Scientist: What surface does this nanobody cover on its target, an ankyrin repeat domain-containing protein from Gammaproteobacteria?

The target is: MTRPKEHGIGRFSALKTSIALGDLDSVVRLLGSEPLLDLEKSYLLDLAKLNNNAEIIKVLEALPVKKNETHK

The starting binder is: QVQLQESGGGLVQAGGSLRLSCTTSGLTSNILTLSWFRQAPGEEREFVGAIWWLAGSTDYADSVKGRFTISRDNAKNTFYLQMNSLKTEDTAVYYCAALVYYRGGGSYVRDYWGQGTQVTVSS

This is the structural model for those sequences.
């Protein structure tokens, strides 16, 4: 039995937890070799700013993401 | 002793192409992003594009999308900016920059910058 795309779902949830805990090492590891969507980065960056973690904010701000084709 | 060294700048005619190189040395392979910036005289430094080192995903400023491409050669610790369809407004000093992650007794990130290479696009 295989779970489709649960890796991506689990990764995003783990990223949220790591950012809330201020765990830079986990954030870097979880960002790894897979890109984020624009909306995912936006959410995680807002969370990092709420927690005032300058290092995590810096990493997320520098992270390339997929182009956002919608201007909302 | 972390060092970034740009090369490949020069004079090129509008519509032409040029490839810039950024060679990294003294790094421990903990590069998170590599980025290109540019600065024309009397202007603020402008983001051109970046690559997330492990994933290879890229992002570009709107002004260069479709014309500039970032690529990397992990074996040579080098990344490139291929500039096509160059315009006179692309004239600037181009800088590469790295965001480097350090693990240890308190993890952190740090920026490193090259010295810049001049690109001049003539009409």

Colleague: Two helical stretches and their neighbouring loops. Target Leu24, Val28, Leu31, Val59, Ala62 and Pro64 offer nonpolar surface, edged by charged Asp25, Glu55 and Lys58. All structures and binding effects here are computed, not measured. Numbering is sequential along each chain, with no antibody scheme.

Scientist: Take Y101K with V109M, in CDR3. Binder Tyr101 lies against target Leu24, Asp25 and Val28, hydrogen-bonding to Asp25. Binder Val109 touches target Lys58 and Val59, and its backbone bonds to Glu55. What are these edits likely to do to binding?

Colleague: Likely diminish it, so the start remains the running best. No reliable binding arrangement emerges. Losing a ring from that nonpolar patch could matter, but the edits can't be separated.

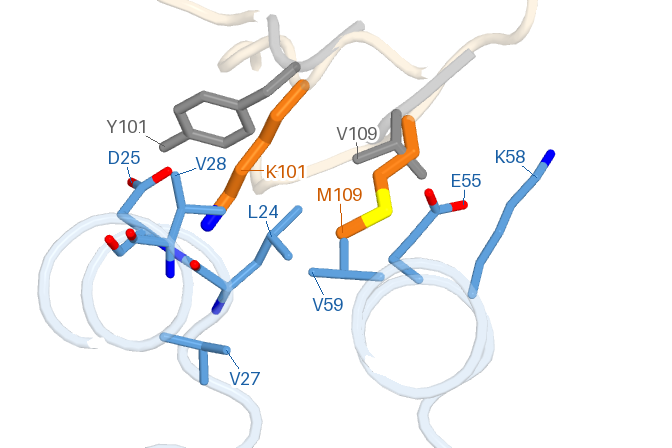
Y101K and V109M laid onto the earlier pose near target Asp25 and Val59, with old side chains gray, new ones orange and target residues blue. The close-ups each come from a single predicted structure, whose polar contacts are dashed; some don't hold up in repeat predictions, and the text doesn't count them.

Scientist: In CDR2, Ser57 only grazes target Pro35 and Pro64. Where does S57L stand relative to the running best?

Colleague: Ahead in predicted binding, so it becomes the running best. Leucine rests on target Pro64 and Val65, while binder Trp52 gains target Glu34 and Pro35. It probably covers nonpolar surface that serine was too small to reach.

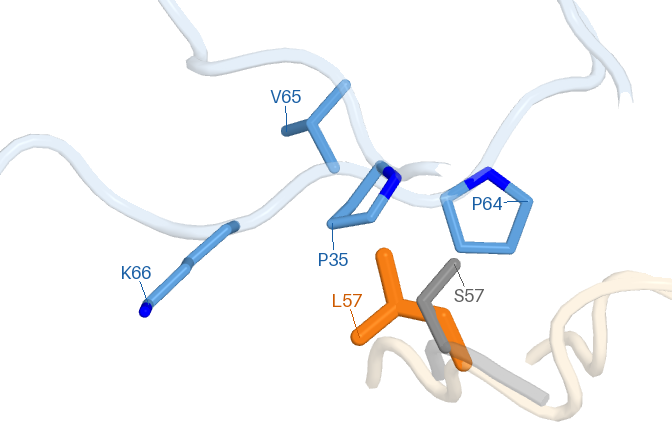
S57L beside target Pro35, Pro64 and Val65.

Scientist: Would you expect L32P with L57V to help engagement? Leu32, in CDR1, touches target Val28 and Val59; Leu57 touches target Pro64 and Val65.

Colleague: No, they should hinder it greatly, and both are dropped. The complex can't be placed with confidence. Proline may distort CDR1, and valine may fall short of leucine's reach.

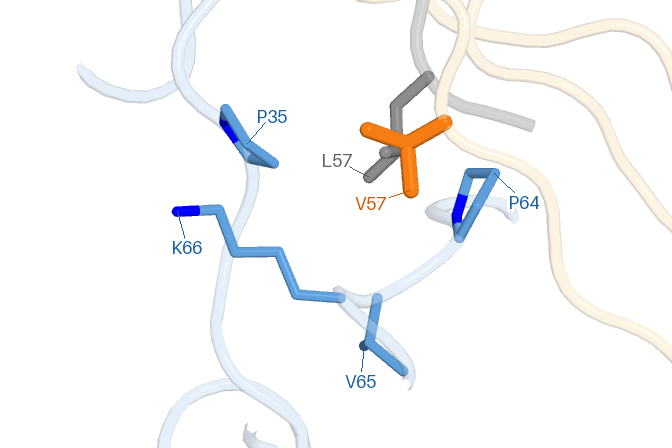
L57V near target Pro64 and Val65.

Scientist: Tyr101 still covers target Leu24, Asp25 and Val28, and both it and binder Ser107 hydrogen-bond to Asp25. Do Y101H and S107G strengthen or weaken the complex?

Colleague: They strengthen it in the prediction, making a new running best. Histidine keeps tyrosine's contacts. Gly107 hardly touches the target, but the backbone of binder Gly104 now bonds to target Asp25, and that of binder Gly106 to the backbones of Leu24 and Asp25. The pair may let the loop settle closer.

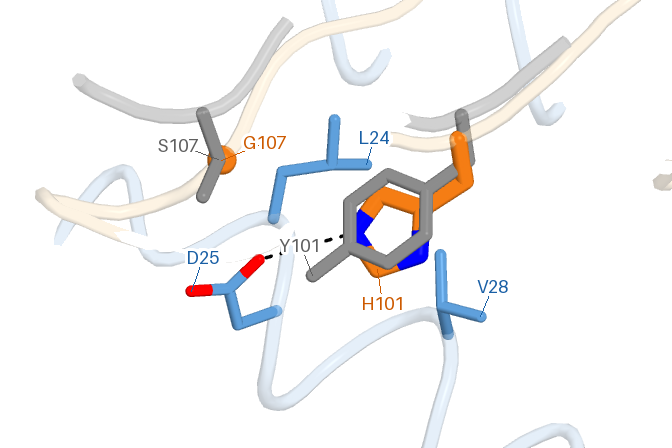
Y101H and S107G by target Leu24, Asp25 and Val28.

Scientist: Thr33, in CDR1, rests against target Ala62 and Leu63. Can T33G be regarded as beneficial?

Colleague: No, it's predicted to be detrimental and isn't kept. Glycine makes no lasting contact, binder Leu32 loses target Val59, and binder Trp52 and Trp53 shift their contacts. Threonine's side chain probably helps seat its neighbours.

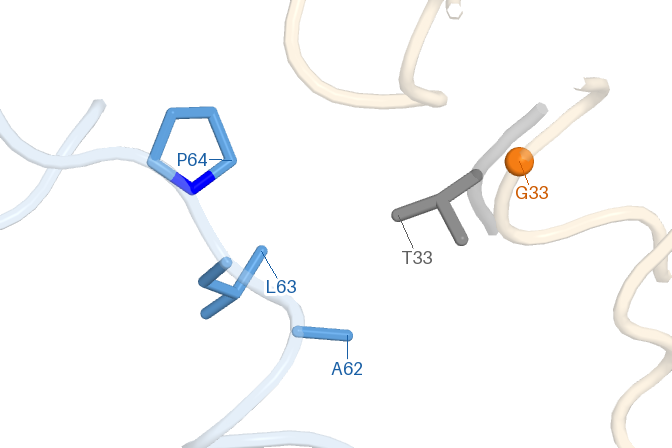
T33G opposite target Ala62 and Leu63.

Scientist: Binder Ala55 touches target Ser33, Arg103 touches target Asp25, and Asp111 forms a salt bridge with target Lys58. What do A55T, R103K and D111G do to affinity?

Colleague: They lower predicted affinity sharply, so none stays. No dependable pose remains to inspect. Glycine can't make the salt bridge, which makes it one suspect among three.

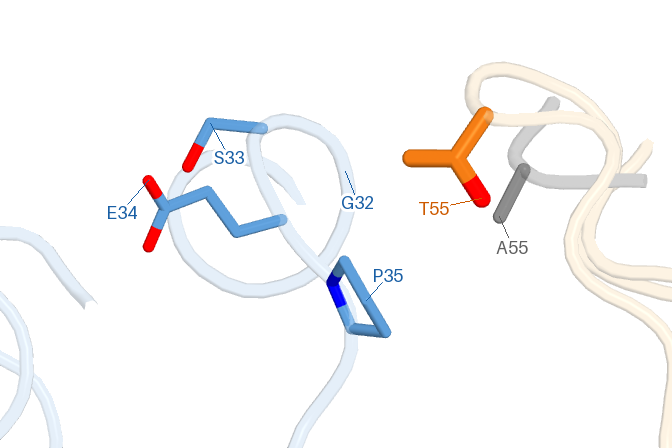
A55T near target Gly32 and Ser33.

Scientist: What are A55S and Y102K likely to do? Ala55 sits against target Ser33, while Tyr102 just brushes target Asp25.

Colleague: Likely diminish binding greatly; the running best stands. Ser55 adds a hydrogen bond to target Ser33's backbone, but Lys102 has no steady partner. Binder Leu57 loses target Val65, and binder Asp59 loses Pro64. Tyrosine might support the loop's shape, though the contacts don't establish that.

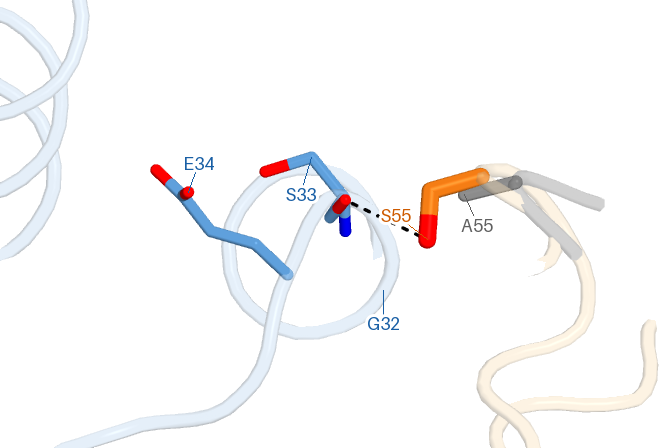
A55S near target Ser33, with the old binder laid onto the new pose.

Scientist: Back to Thr33, against target Ala62 and Leu63. Where does T33L stand?

Colleague: About level in predicted binding, so threonine stays. Leucine touches target Ala62 and Pro64, and binder Tyr108 gains target Glu55. Given the glycine result, this position seems to need some bulk, with a hydroxyl optional.

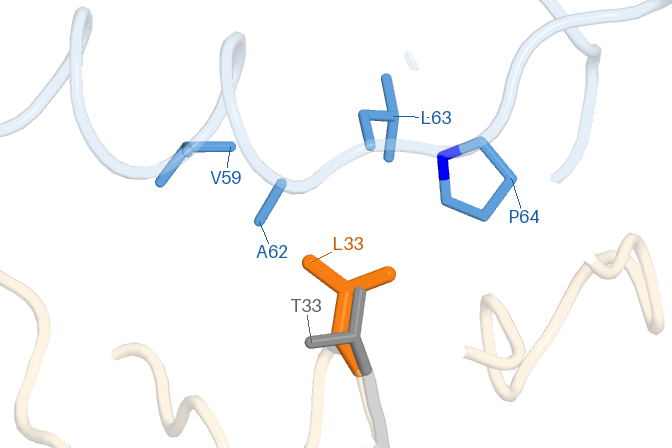
T33L beside target Ala62, Leu63 and Pro64.

Scientist: In CDR2, Ala50 skims target Pro64, while Leu54 and Ala55 touch target Ser33. Would you expect A50N, L54Y and A55S to help?

Colleague: Yes, they should help, and all three enter the running best. Asn50 hydrogen-bonds to target Ala62's backbone, Tyr54 spans target Gly32 and Ser33, and Ser55 stays against Ser33. Binder Trp52 gives up target Glu34 and Pro35 for Val59 and a bond to Gly32's backbone. Pairing with exposed backbone plausibly helps, though no single edit can take the credit.

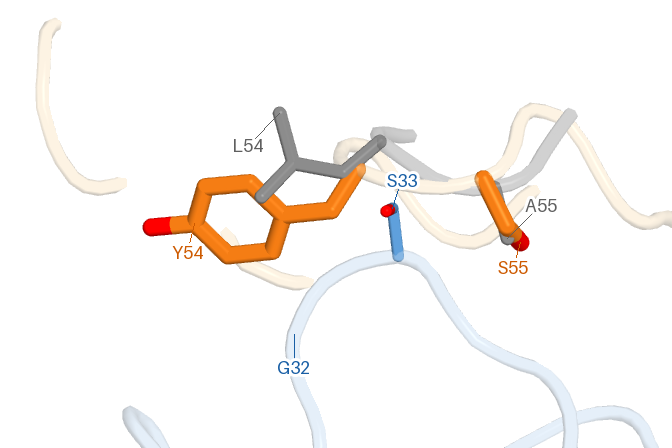
L54Y and A55S by target Gly32 and Ser33.

Scientist: Gly106 bonds backbone to backbone with target Leu24 and Asp25, and Asp111 pairs with target Lys58. Do G106S and D111Y strengthen or weaken the complex?

Colleague: They weaken the modelled complex and are discarded. Both new residues make only glancing contact, and binder Leu99 loses target Lys58 and Val59. Binder Asp59 gains a salt bridge to target Lys67, but binder Lys65 comes near that same positive charge. Losing two polar anchors probably loosens CDR3.

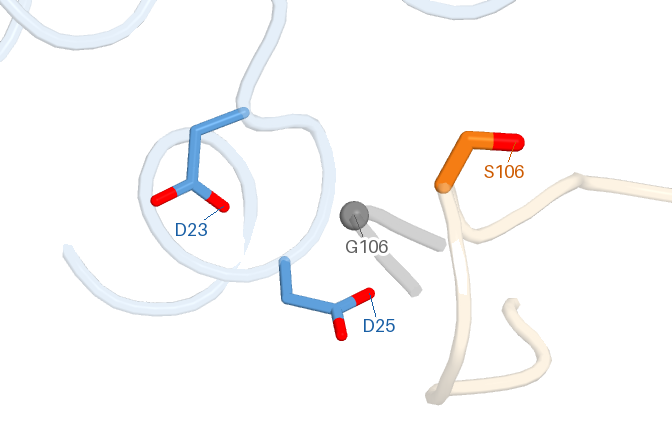
G106S near target Asp23 and Asp25.

Scientist: Asn50 hydrogen-bonds to target Ala62's backbone. Can N50W be regarded as beneficial?

Colleague: No, it's predicted to be highly detrimental, so asparagine stays. Tryptophan reaches target Pro64 but forfeits the bond, and binder Trp52, Leu57 and Asp59 lose target Val59, Val65 and Pro64 respectively. The large ring seems to displace its neighbours.

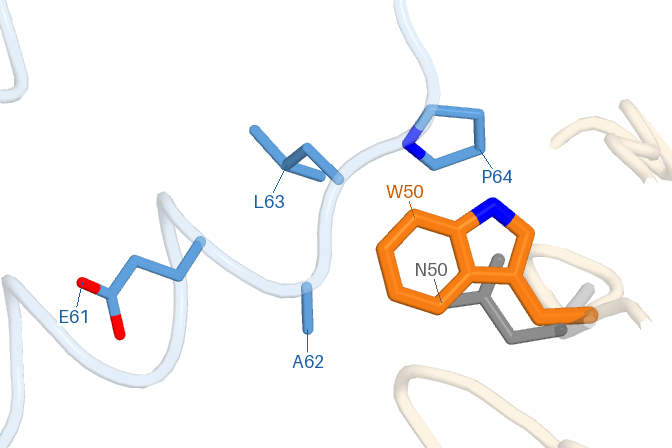
N50W next to target Ala62 and Pro64.

Scientist: Binder Asp59 touches target Pro64, Arg103 touches target Asp25, and Tyr108 grazes target Leu24 and Glu55. What do D59M, R103K and Y108R do to affinity?

Colleague: Nothing meaningful; predicted affinity holds steady, and so does the running best. Met59 spreads across target Ala62, Leu63 and Pro64, Arg108 meets Glu55, and Lys103 nearly loses Asp25. Binder Val109 trades target Lys58 for Glu55. Gains and losses may cancel.

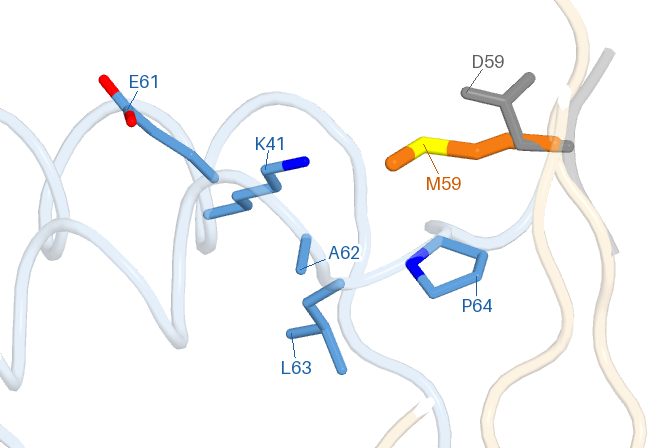
D59M alongside target Ala62, Leu63 and Pro64.

Scientist: What are L57M, G107D and Y108W likely to do? Leu57 covers target Pro64 and Val65. Gly107 and Tyr108 lightly touch target Leu24 and Glu55, and Gly107 also skims Asp25.

Colleague: Likely diminish binding severely, so all are dropped. No trustworthy pose emerges. An aspartate near two target acids could be repelled, but this design doesn't isolate it.

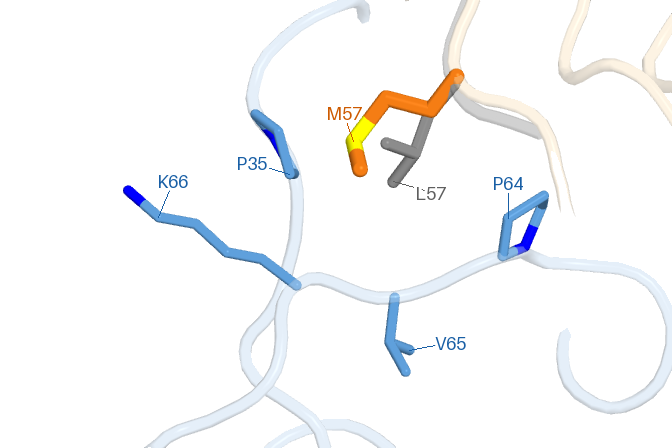
L57M near target Pro64 and Val65, with the variant laid onto the earlier pose.

Scientist: Binder Leu57 and Asp59 share target Pro64, with Leu57 also on Val65. Where does L57Y with D59L stand?

Colleague: Behind the running best in predicted binding, so neither stays. Tyr57 moves to target Glu34 and Pro35, while Leu59 touches Pro35, Pro64 and Lys66. Binder Thr33 and Asn50 both lose target Ala62. The bulkier pair appears to shift the binder off established contacts.

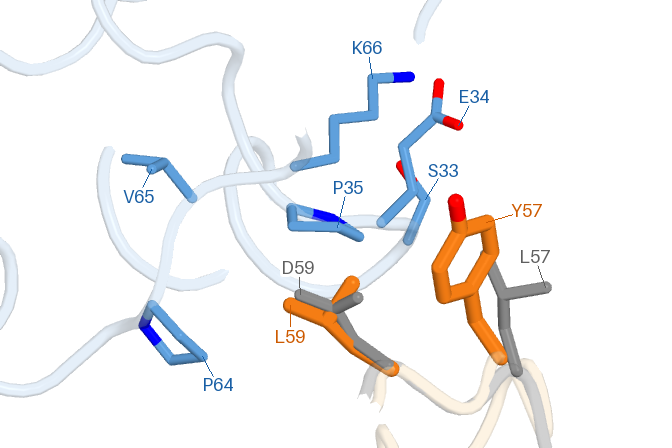
L57Y and D59L near target Pro35 and Pro64, with the old binder laid onto the new pose.

Scientist: Would you expect G107D alone to help? The glycine only skims target Leu24, Asp25 and Glu55.

Colleague: No, it should hinder engagement greatly, so glycine stays. Aspartate touches target Leu24 and bonds to Asp25's backbone, but puts two negative charges together. Binder Arg103 gains a salt bridge to Asp25, yet His101 and Gly104 lose their hydrogen bonds to it. Repulsion and crowding probably outweigh the new contacts.

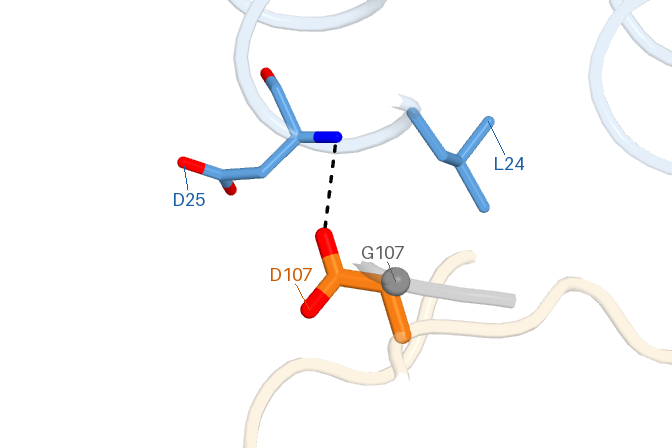
G107D beside target Leu24 and Asp25.

Scientist: Binder Ser55 touches target Ser33, and binder Thr58 grazes target Pro64. Do S55A and T58N strengthen or weaken the complex?

Colleague: They weaken it, as modelled, and aren't kept. Their own contacts barely change, so those don't explain it. Elsewhere, binder Thr33 loses target Ala62 and binder Tyr54 loses target Ser33, hinting at a shifted fit.

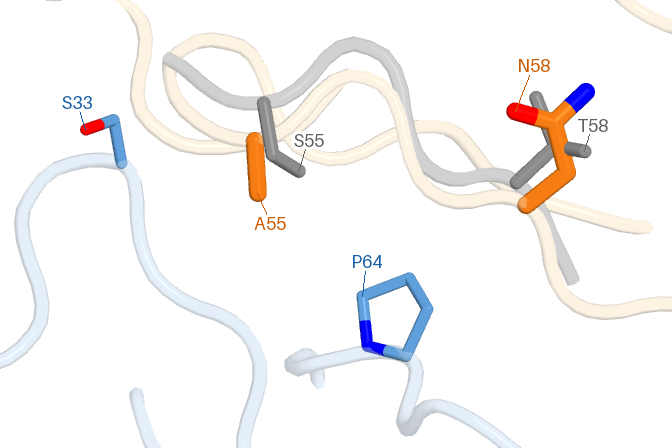
S55A and T58N near target Ser33 and Pro64.

Scientist: Leu57 rests on target Pro64 and Val65, and Gly106 bonds to the backbones of target Leu24 and Asp25. Can L57W with G106V be regarded as beneficial?

Colleague: No, the pair is predicted to be very detrimental and is dropped. Val106 keeps the backbone bonds and adds target Gly22 and Asp23. Trp57 moves to target Pro35 and Lys66, while binder Trp52 loses target Val59 and Tyr54 loses Gly32. Tryptophan may fit poorly, as tyrosine seemed to, though neither was tried alone.

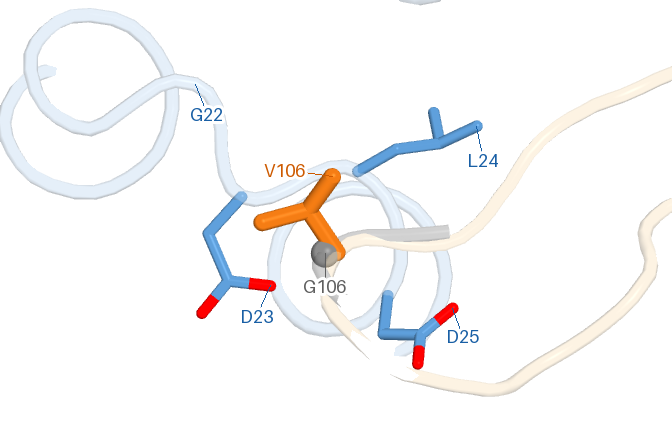
G106V near target Gly22, Asp23, Leu24 and Asp25.

Scientist: Gly104 bonds through its backbone to target Asp25. What does G104L do to affinity?

Colleague: It lowers predicted affinity, so glycine stays. Leucine finds no stable contact, and binder Gly106 loses its bond to target Leu24. The turn probably relies on a backbone shape that glycine adopts easily.

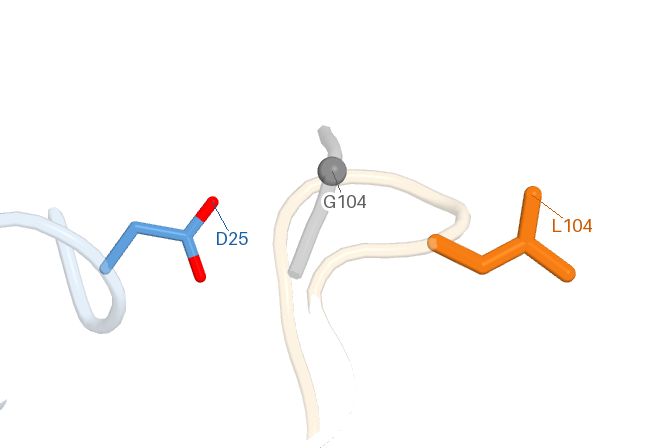
G104L near target Asp25.

Scientist: Which design comes out best overall, and what does this target want?

Colleague: The one carrying A50N, L54Y, A55S, S57L, Y101H and S107G. Its predicted binding is far better than the start's, with a confidently modelled interface.

Its sequence is: QVQLQESGGGLVQAGGSLRLSCTTSGLTSNILTLSWFRQAPGEEREFVGNIWWYSGLTDYADSVKGRFTISRDNAKNTFYLQMNSLKTEDTAVYYCAALVHYRGGGGYVRDYWGQGTQVTVSS

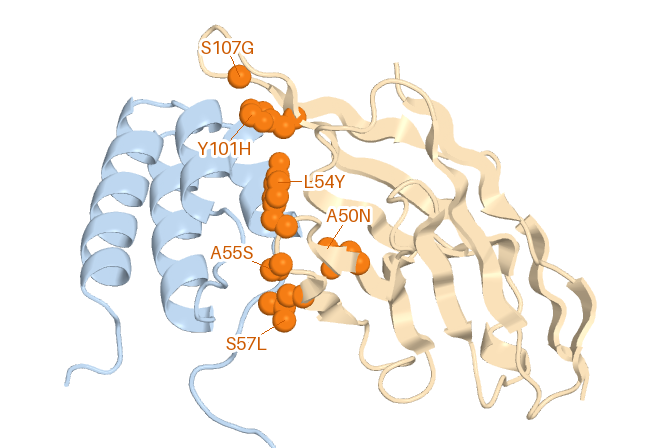
The final complex, with the target pale blue, the binder pale orange and side chains that differ from the start as orange spheres.

Colleague: The predictions favor nonpolar cover across the target's helices, from binder Leu32, Trp52, Leu99 and Val109, and a modest side chain at binder position 33 against target Ala62. In CDR2, they favor leucine at 57 on target Pro64 and Val65, and compact, polar Asn50 bonding to Ala62's backbone. Binder Tyr54 and Ser55 accompany it, covering the target's Gly32–Ser33 loop.

In CDR3, they favor a hydrogen-bonding ring at 101 and glycines at 104, 106 and 107, which seem to let the backbone grip target Leu24 and Asp25. Binder Asp111 supplies an opposite charge for target Lys58, though it was never changed alone.

They disfavor an acid at binder position 107, tryptophan at 50, leucine at 104 and glycine at 33, and less certainly large rings at 57. New contacts seldom seem to pay when they displace the ones already holding the interface together.